# Shaping a minibinder against ageritin

The target is the ribonuclease ageritin, from Agaricales: MSESSTFTTAVVPEGEGVAPMAETVQYYNSYSDASIASCAFVDSGKDKIDKTKLVTYTSRLAASPAYQKVVGVGLKTAAGSIVPYVRLDMDNTGKGIHFNATKLSDSSAKLAAVLKTTVSMTEAQRTQLYMEYIKGIENRSAQFIWDWWRTGKAPA

The starting binder has 85 residues: MISGLSDEEKERLMREILDEITEEALKELREKGATEVDEEVQEKIFDRIVEAAKEVWGLKGSDLEDYVNKLLLIVLRRLARRLSQ

Predicted structure:
């Protein structure tokens, strides 16, 4: 019997703390630099990524401008839900457009890899650019998105 | 957001809420003879976690989405353990 890589009792101990996650914020000059750093954050240590198991992640929050659109990649749980590893996001808190990267084995830590130039934009400018980025991954496989974000080079 | 509570008190409240969510989901699953968490139950769990995170912590945007996914994993792991026993 095979087990889901994300939802079985893991060999590695897991924390069950319920505090909001500790976020490391880093600023990057380009989309590619931010995406590369985000993938490296999640593809390390105990959470080595098996690209063949990645699926697209669709935003589930109604307040998001990309609600119900593909915003990243993640893993499918045994129950069928998708938990993101890396997603592209923005919100109204003044933190520009950023990648959110989450290690599943360390539920207390995440990276926000911020596109530095988007911090000073107006909210309308950020939203327009964000939706352009989201359109760029629309209808792409999780493998395409991962290869693009990991290398900084869109596959042909 | 609940004002007047320390972070430690909010964490305790969240643990109580997650315990309640877990027990109610477990009861529902057992009543229908389920041995795995189905998508319907998982969505109910997700929705309840979203509302709790907003109320207890005032989270929104990316912070809300990340936190909710973290707590969802905790609940799903607990349920998997309880259903296997």

The binder's third helix lies across target strands bearing Y57, R87 and K110. Its first helix meets the target's N-terminal loop around V18, and its second meets the target loops holding R60 and S81. All structures and binding outcomes here come from computation, not experiment. Each variant is compared with the parent, the best design so far.

## Helix 3 and its neighbours

Binder W57 rests on target P20, Y67 covers target V18 to P20 and hydrogen-bonds to V18's backbone, and L72 grazes target R60 and S81. What does W57→V + Y67→S + L72→T do?

Computed binding drops steeply, and no bound arrangement is reliably predicted. Losing two aromatic rings from against the target loop is a plausible cause, though the substitutions cannot be separated.

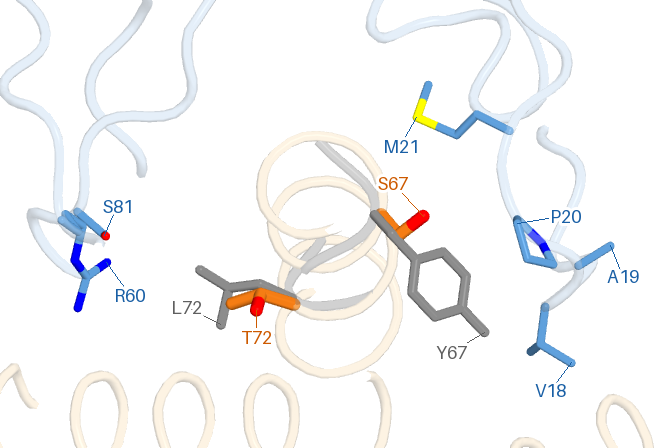
Y67→S and L72→T, laid onto the parent's pose, with old side chains gray, new ones orange, and target V18 to M21, R60 and S81 blue. Throughout, dashed lines are the polar contacts of just the one model drawn; the discussion ignores those that don't recur across predictions.

Binder E43 skims target R60, R78 forms a salt bridge with target E16, and R82 has no steady partner. How does E43→A + R78→L + R82→I fare?

The predicted effect is positive, and this variant becomes the parent. L78 meets target A10 and V11, I82 meets A10, and A43 still skims R60. Binder R15 and L18 also gain contacts along the N-terminal loop. Nonpolar side chains probably suit this nonpolar stretch, but the gain belongs to the set.

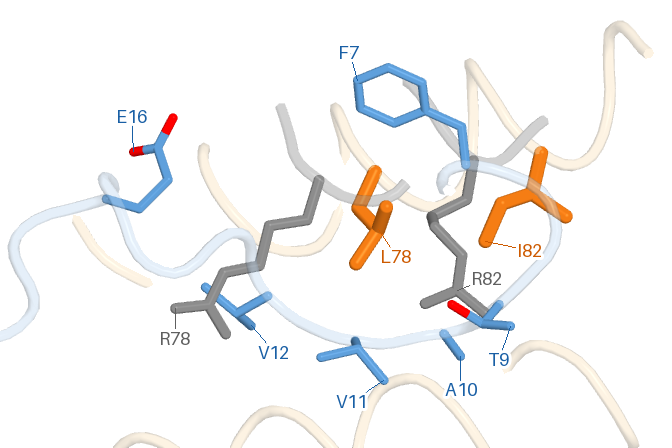
R78→L and R82→I near target A10, V11, V12 and E16.

Binder D63 pairs with target K110 but lies near the like-charged E23. N69 hydrogen-bonds to target Y57, and K70 to target A19's backbone. What follows from D63→F + N69→Y + K70→E?

The predicted loss is large, and the binder can no longer be placed with confidence. Added bulk and a reversed charge likely disrupt this polar network.

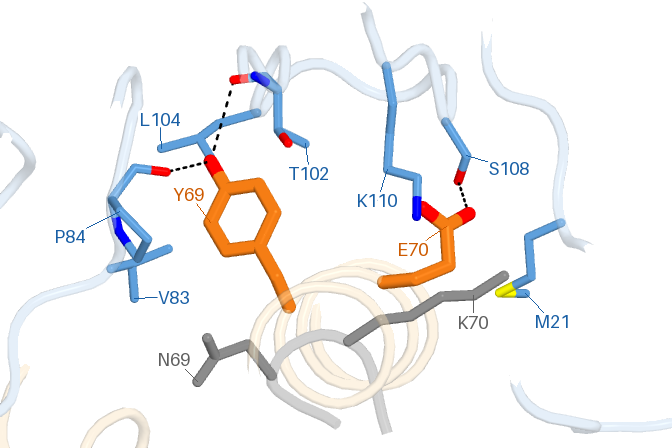
N69→Y and K70→E among target M21, V83, P84 and K110.

Binder I45, in helix 2, has no lasting target contact. Does I45→V matter?

Computed binding is essentially unchanged, and the parent stays. Valine also makes no steady contact, so the missing methyl group apparently matters little.

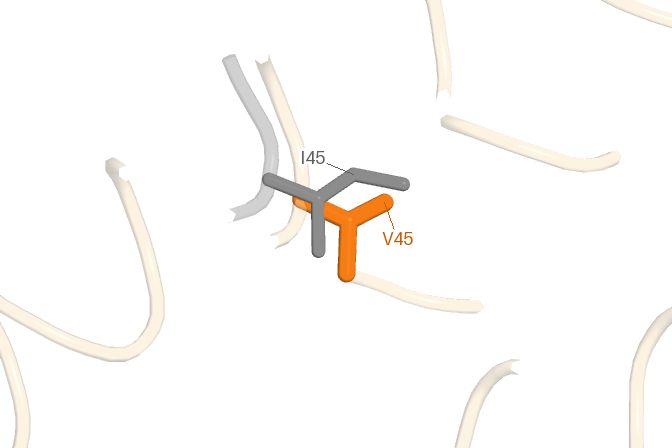
I45→V, with no target residue close enough to draw.

Binder T22 touches target A10, Y67 lies along target V18 to P20, and N69 bonds to target Y57. Where does T22→K + Y67→K + N69→V lead?

The predicted effect is strongly negative, leaving no trustworthy model of the complex. Positions 67 and 69 have each now featured in two large losses, which suggests that they matter without isolating either.

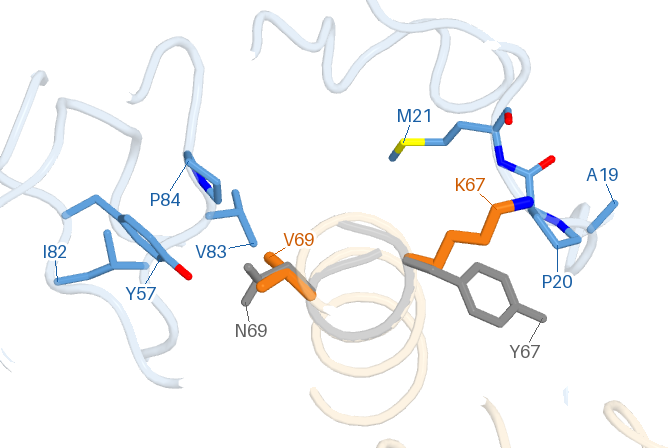
Y67→K and N69→V, laid onto the parent's pose, near target A19, P20, Y57 and P84.

Binder I74 sits against target V12 and E16. What happens with I74→S?

Computed binding goes far down. Serine only brushes E16, while binder D19 loses its bond to target V12 and binder I82 leaves target A10. Isoleucine's nonpolar bulk probably holds the loop where other residues can reach it.

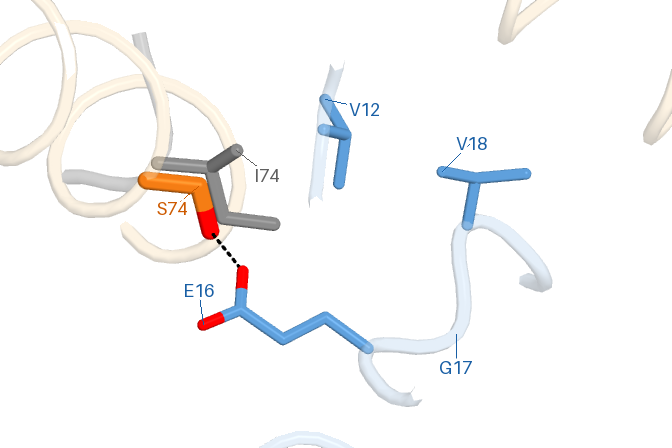
I74→S beside target V12, E16, G17 and V18.

Binder D66 forms salt bridges with target R87 and K110, and L78 contacts target A10 and V11. What comes of D66→E + L78→K?

A large predicted loss results, with the binding position uncertain. Glutamate may be too long for the charged site, lysine may suit the nonpolar patch poorly, or both.

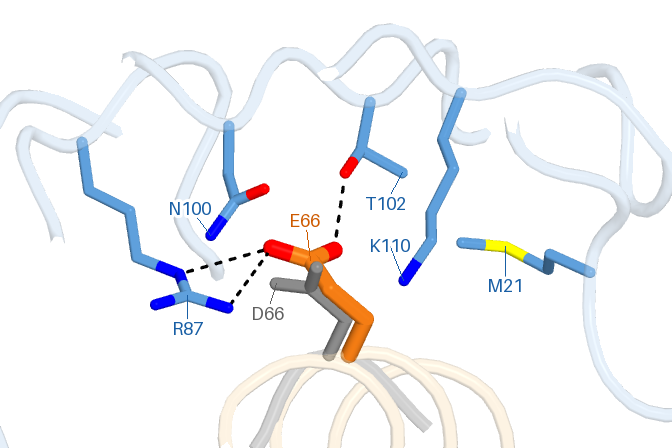
D66→E among target R87, N100, T102 and K110.

Binder I82 leans on target A10. Does I82→V shift the prediction?

The predicted effect is neutral, so I82 stays. Valine still reaches A10, suggesting that a smaller nonpolar group suffices.

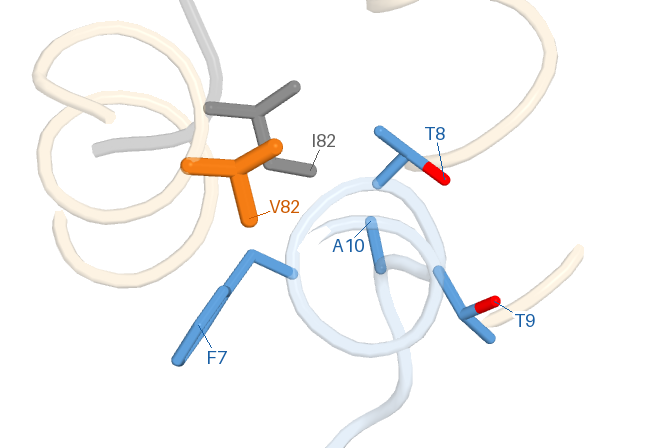
I82→V beside target F7 to A10.

## The scaffold and the start of helix 3

Neither binder I17, in helix 1, nor E55, in helix 2, steadily touches the target. What does I17→Y + E55→R bring?

Computed binding goes up, and both substitutions are carried forward. Neither new residue makes steady contact. Binder R15 gains a hydrogen bond to target V12's backbone, but the contacts do not explain how the substitutions help.

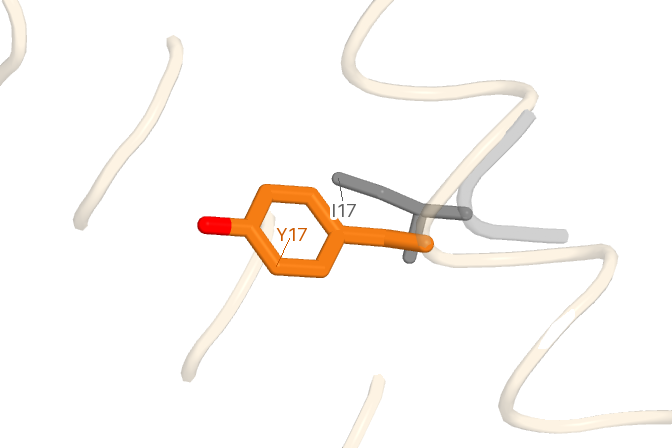
I17→Y, with no target residue near enough to show.

Binder S62 touches target D89 and hydrogen-bonds to target H98 and, through its backbone, R87. How does S62→T compare?

The predicted effect is negative. Threonine bonds to D89, but the H98 and R87 bonds disappear, and binder D63, L64 and E65 lose contacts with target K95, L61 and S59, respectively. The extra methyl group may nudge the start of the helix out of place.

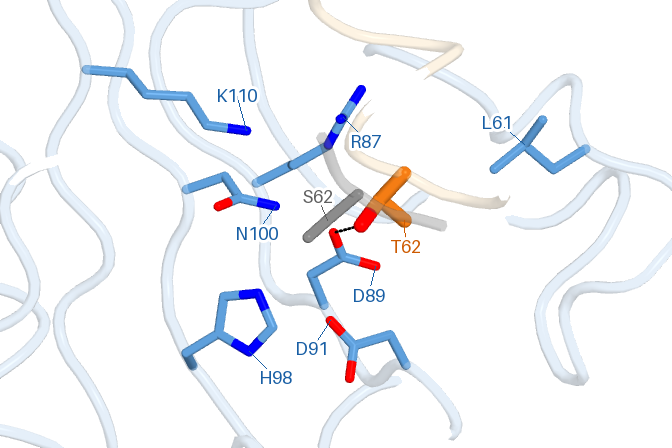
S62→T among target R87, D89, D91 and H98.

Binder E65 hydrogen-bonds to target Y57 and S59 and pairs with target R87, though the acidic D89 is close. Binder R77 grazes target A79. What is the effect of E65→R + R77→K?

Computed binding falls sharply, and no dependable complex emerges. The charge reversal is the likelier cause, since it would put a positive group beside target R87, but it is not tested alone.

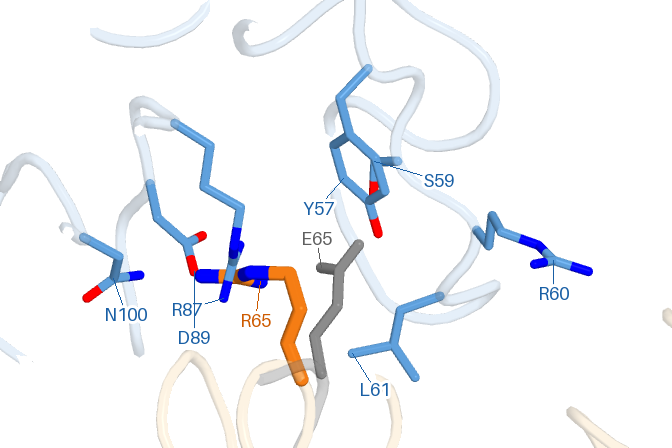
E65→R, laid onto the parent's pose, near target Y57, S59, R87 and D89.

Binder L59, in the loop before helix 3, has no steady target partner. Does L59→I make a difference?

It brings a predicted gain and joins the parent. I59 now rests on target P20, and binder M14 touches target V18. Branching nearer the backbone probably presents nonpolar surface to the proline ring.

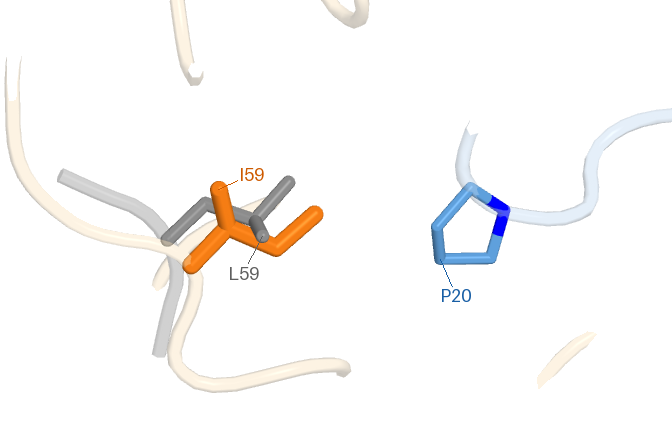
L59→I beside target P20.

## The flanking target loops

Binder L78 covers target A10 to V12, I82 touches target T8 and A10, and Q85 brushes T8. How does L78→W + I82→Y + Q85→T turn out?

Computed binding holds about level, and the parent is kept. W78 contacts target T9 and V11 and bonds to A10's backbone, while Y82 makes only glancing contact and T85 nothing steady. Binder T22 and I74 gain target V11, but L18 and D19 lose target V12, so the changes seem to cancel.

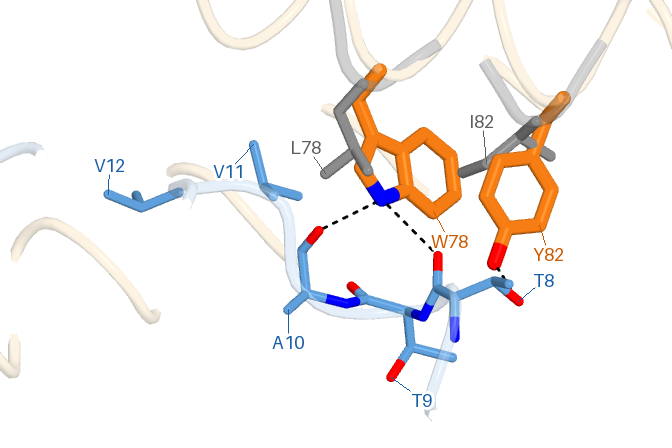
L78→W and I82→Y along target T8 to V12.

Binder L76 lies against target A79 and S81. What does L76→K do?

Computed binding goes down. The new lysine bonds to A79's backbone, but binder E39 loses its salt bridge to the target's own K76, and binder Q42 its bond to target R60. Another positive charge may unsettle these pairings.

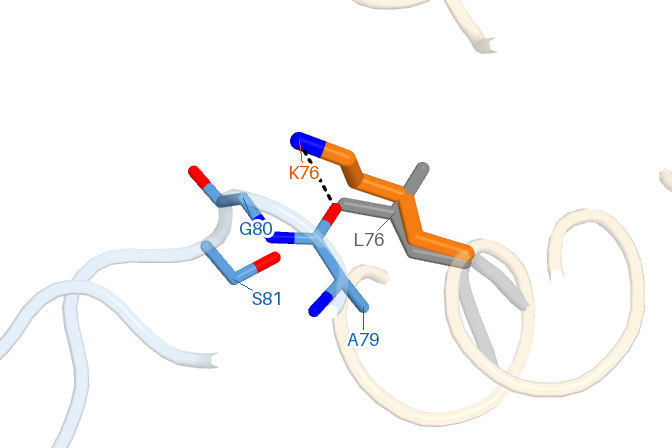
L76→K beside target A79, G80 and S81.

Binder Q42 hydrogen-bonds to target R60 and G80, F46 rests on R60, and K70 bonds to target A19 while touching M21 and S107. What about Q42→I + F46→Y + K70→N?

The result is a predicted loss. I42 scarcely reaches its partners, Y46 keeps R60 and adds target L61, and N70 bonds to target S108 instead. The surrendered hydrogen bonds probably outweigh the new contacts, though no single substitution can be blamed.

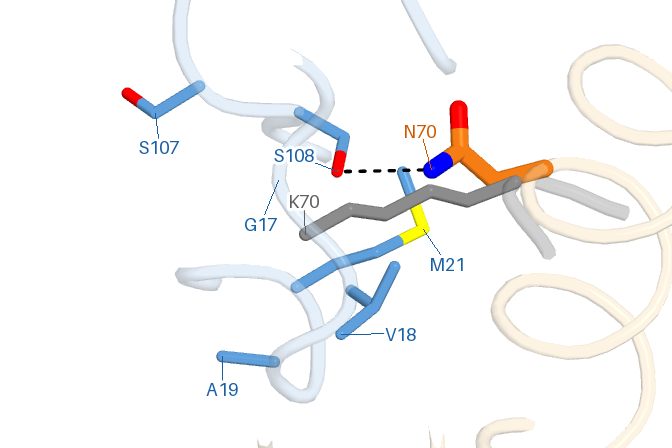
K70→N near target A19, M21, S107 and S108.

## The whole interface

The best design carries E43→A + R78→L + R82→I, I17→Y + E55→R, and L59→I, and its predicted binding is far better than the starting binder's.

Its sequence is: MISGLSDEEKERLMREYLDEITEEALKELREKGATEVDEEVQAKIFDRIVEAAKRVWGIKGSDLEDYVNKLLLIVLRLLARILSQ

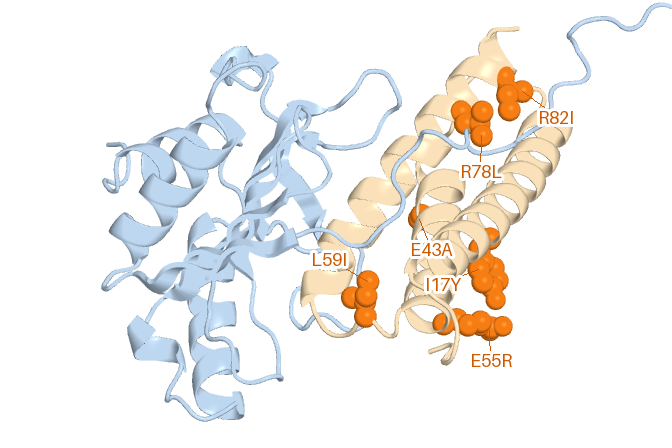
The final complex, with the target pale blue, the binder pale orange and side chains that differ from the start as orange spheres.

The predictions favor a polar centre on helix 3. Small S62 fits beside target D89, acidic D63, E65 and D66 face target R87, K95 and K110, and N69 hydrogen-bonds to target Y57 and Y85. Of these, only S62 is tested alone.

Along the target's N-terminal loop, they favor mostly nonpolar binder side chains: isoleucine at 59 and 74, aromatic rings at 57 and 67, and hydrophobic groups at 78 and 82, where size seems flexible. Binder K70 adds a bond to that loop's backbone. On the other flank, they favor keeping binder L76 against target A79, and polar E39 and Q42 beside target R60.

The predictions argue against a small polar residue at binder position 74, threonine at 62 and lysine at 76. Less directly, they warn against reversing charges at 65 or 70 and replacing Y67 or N69.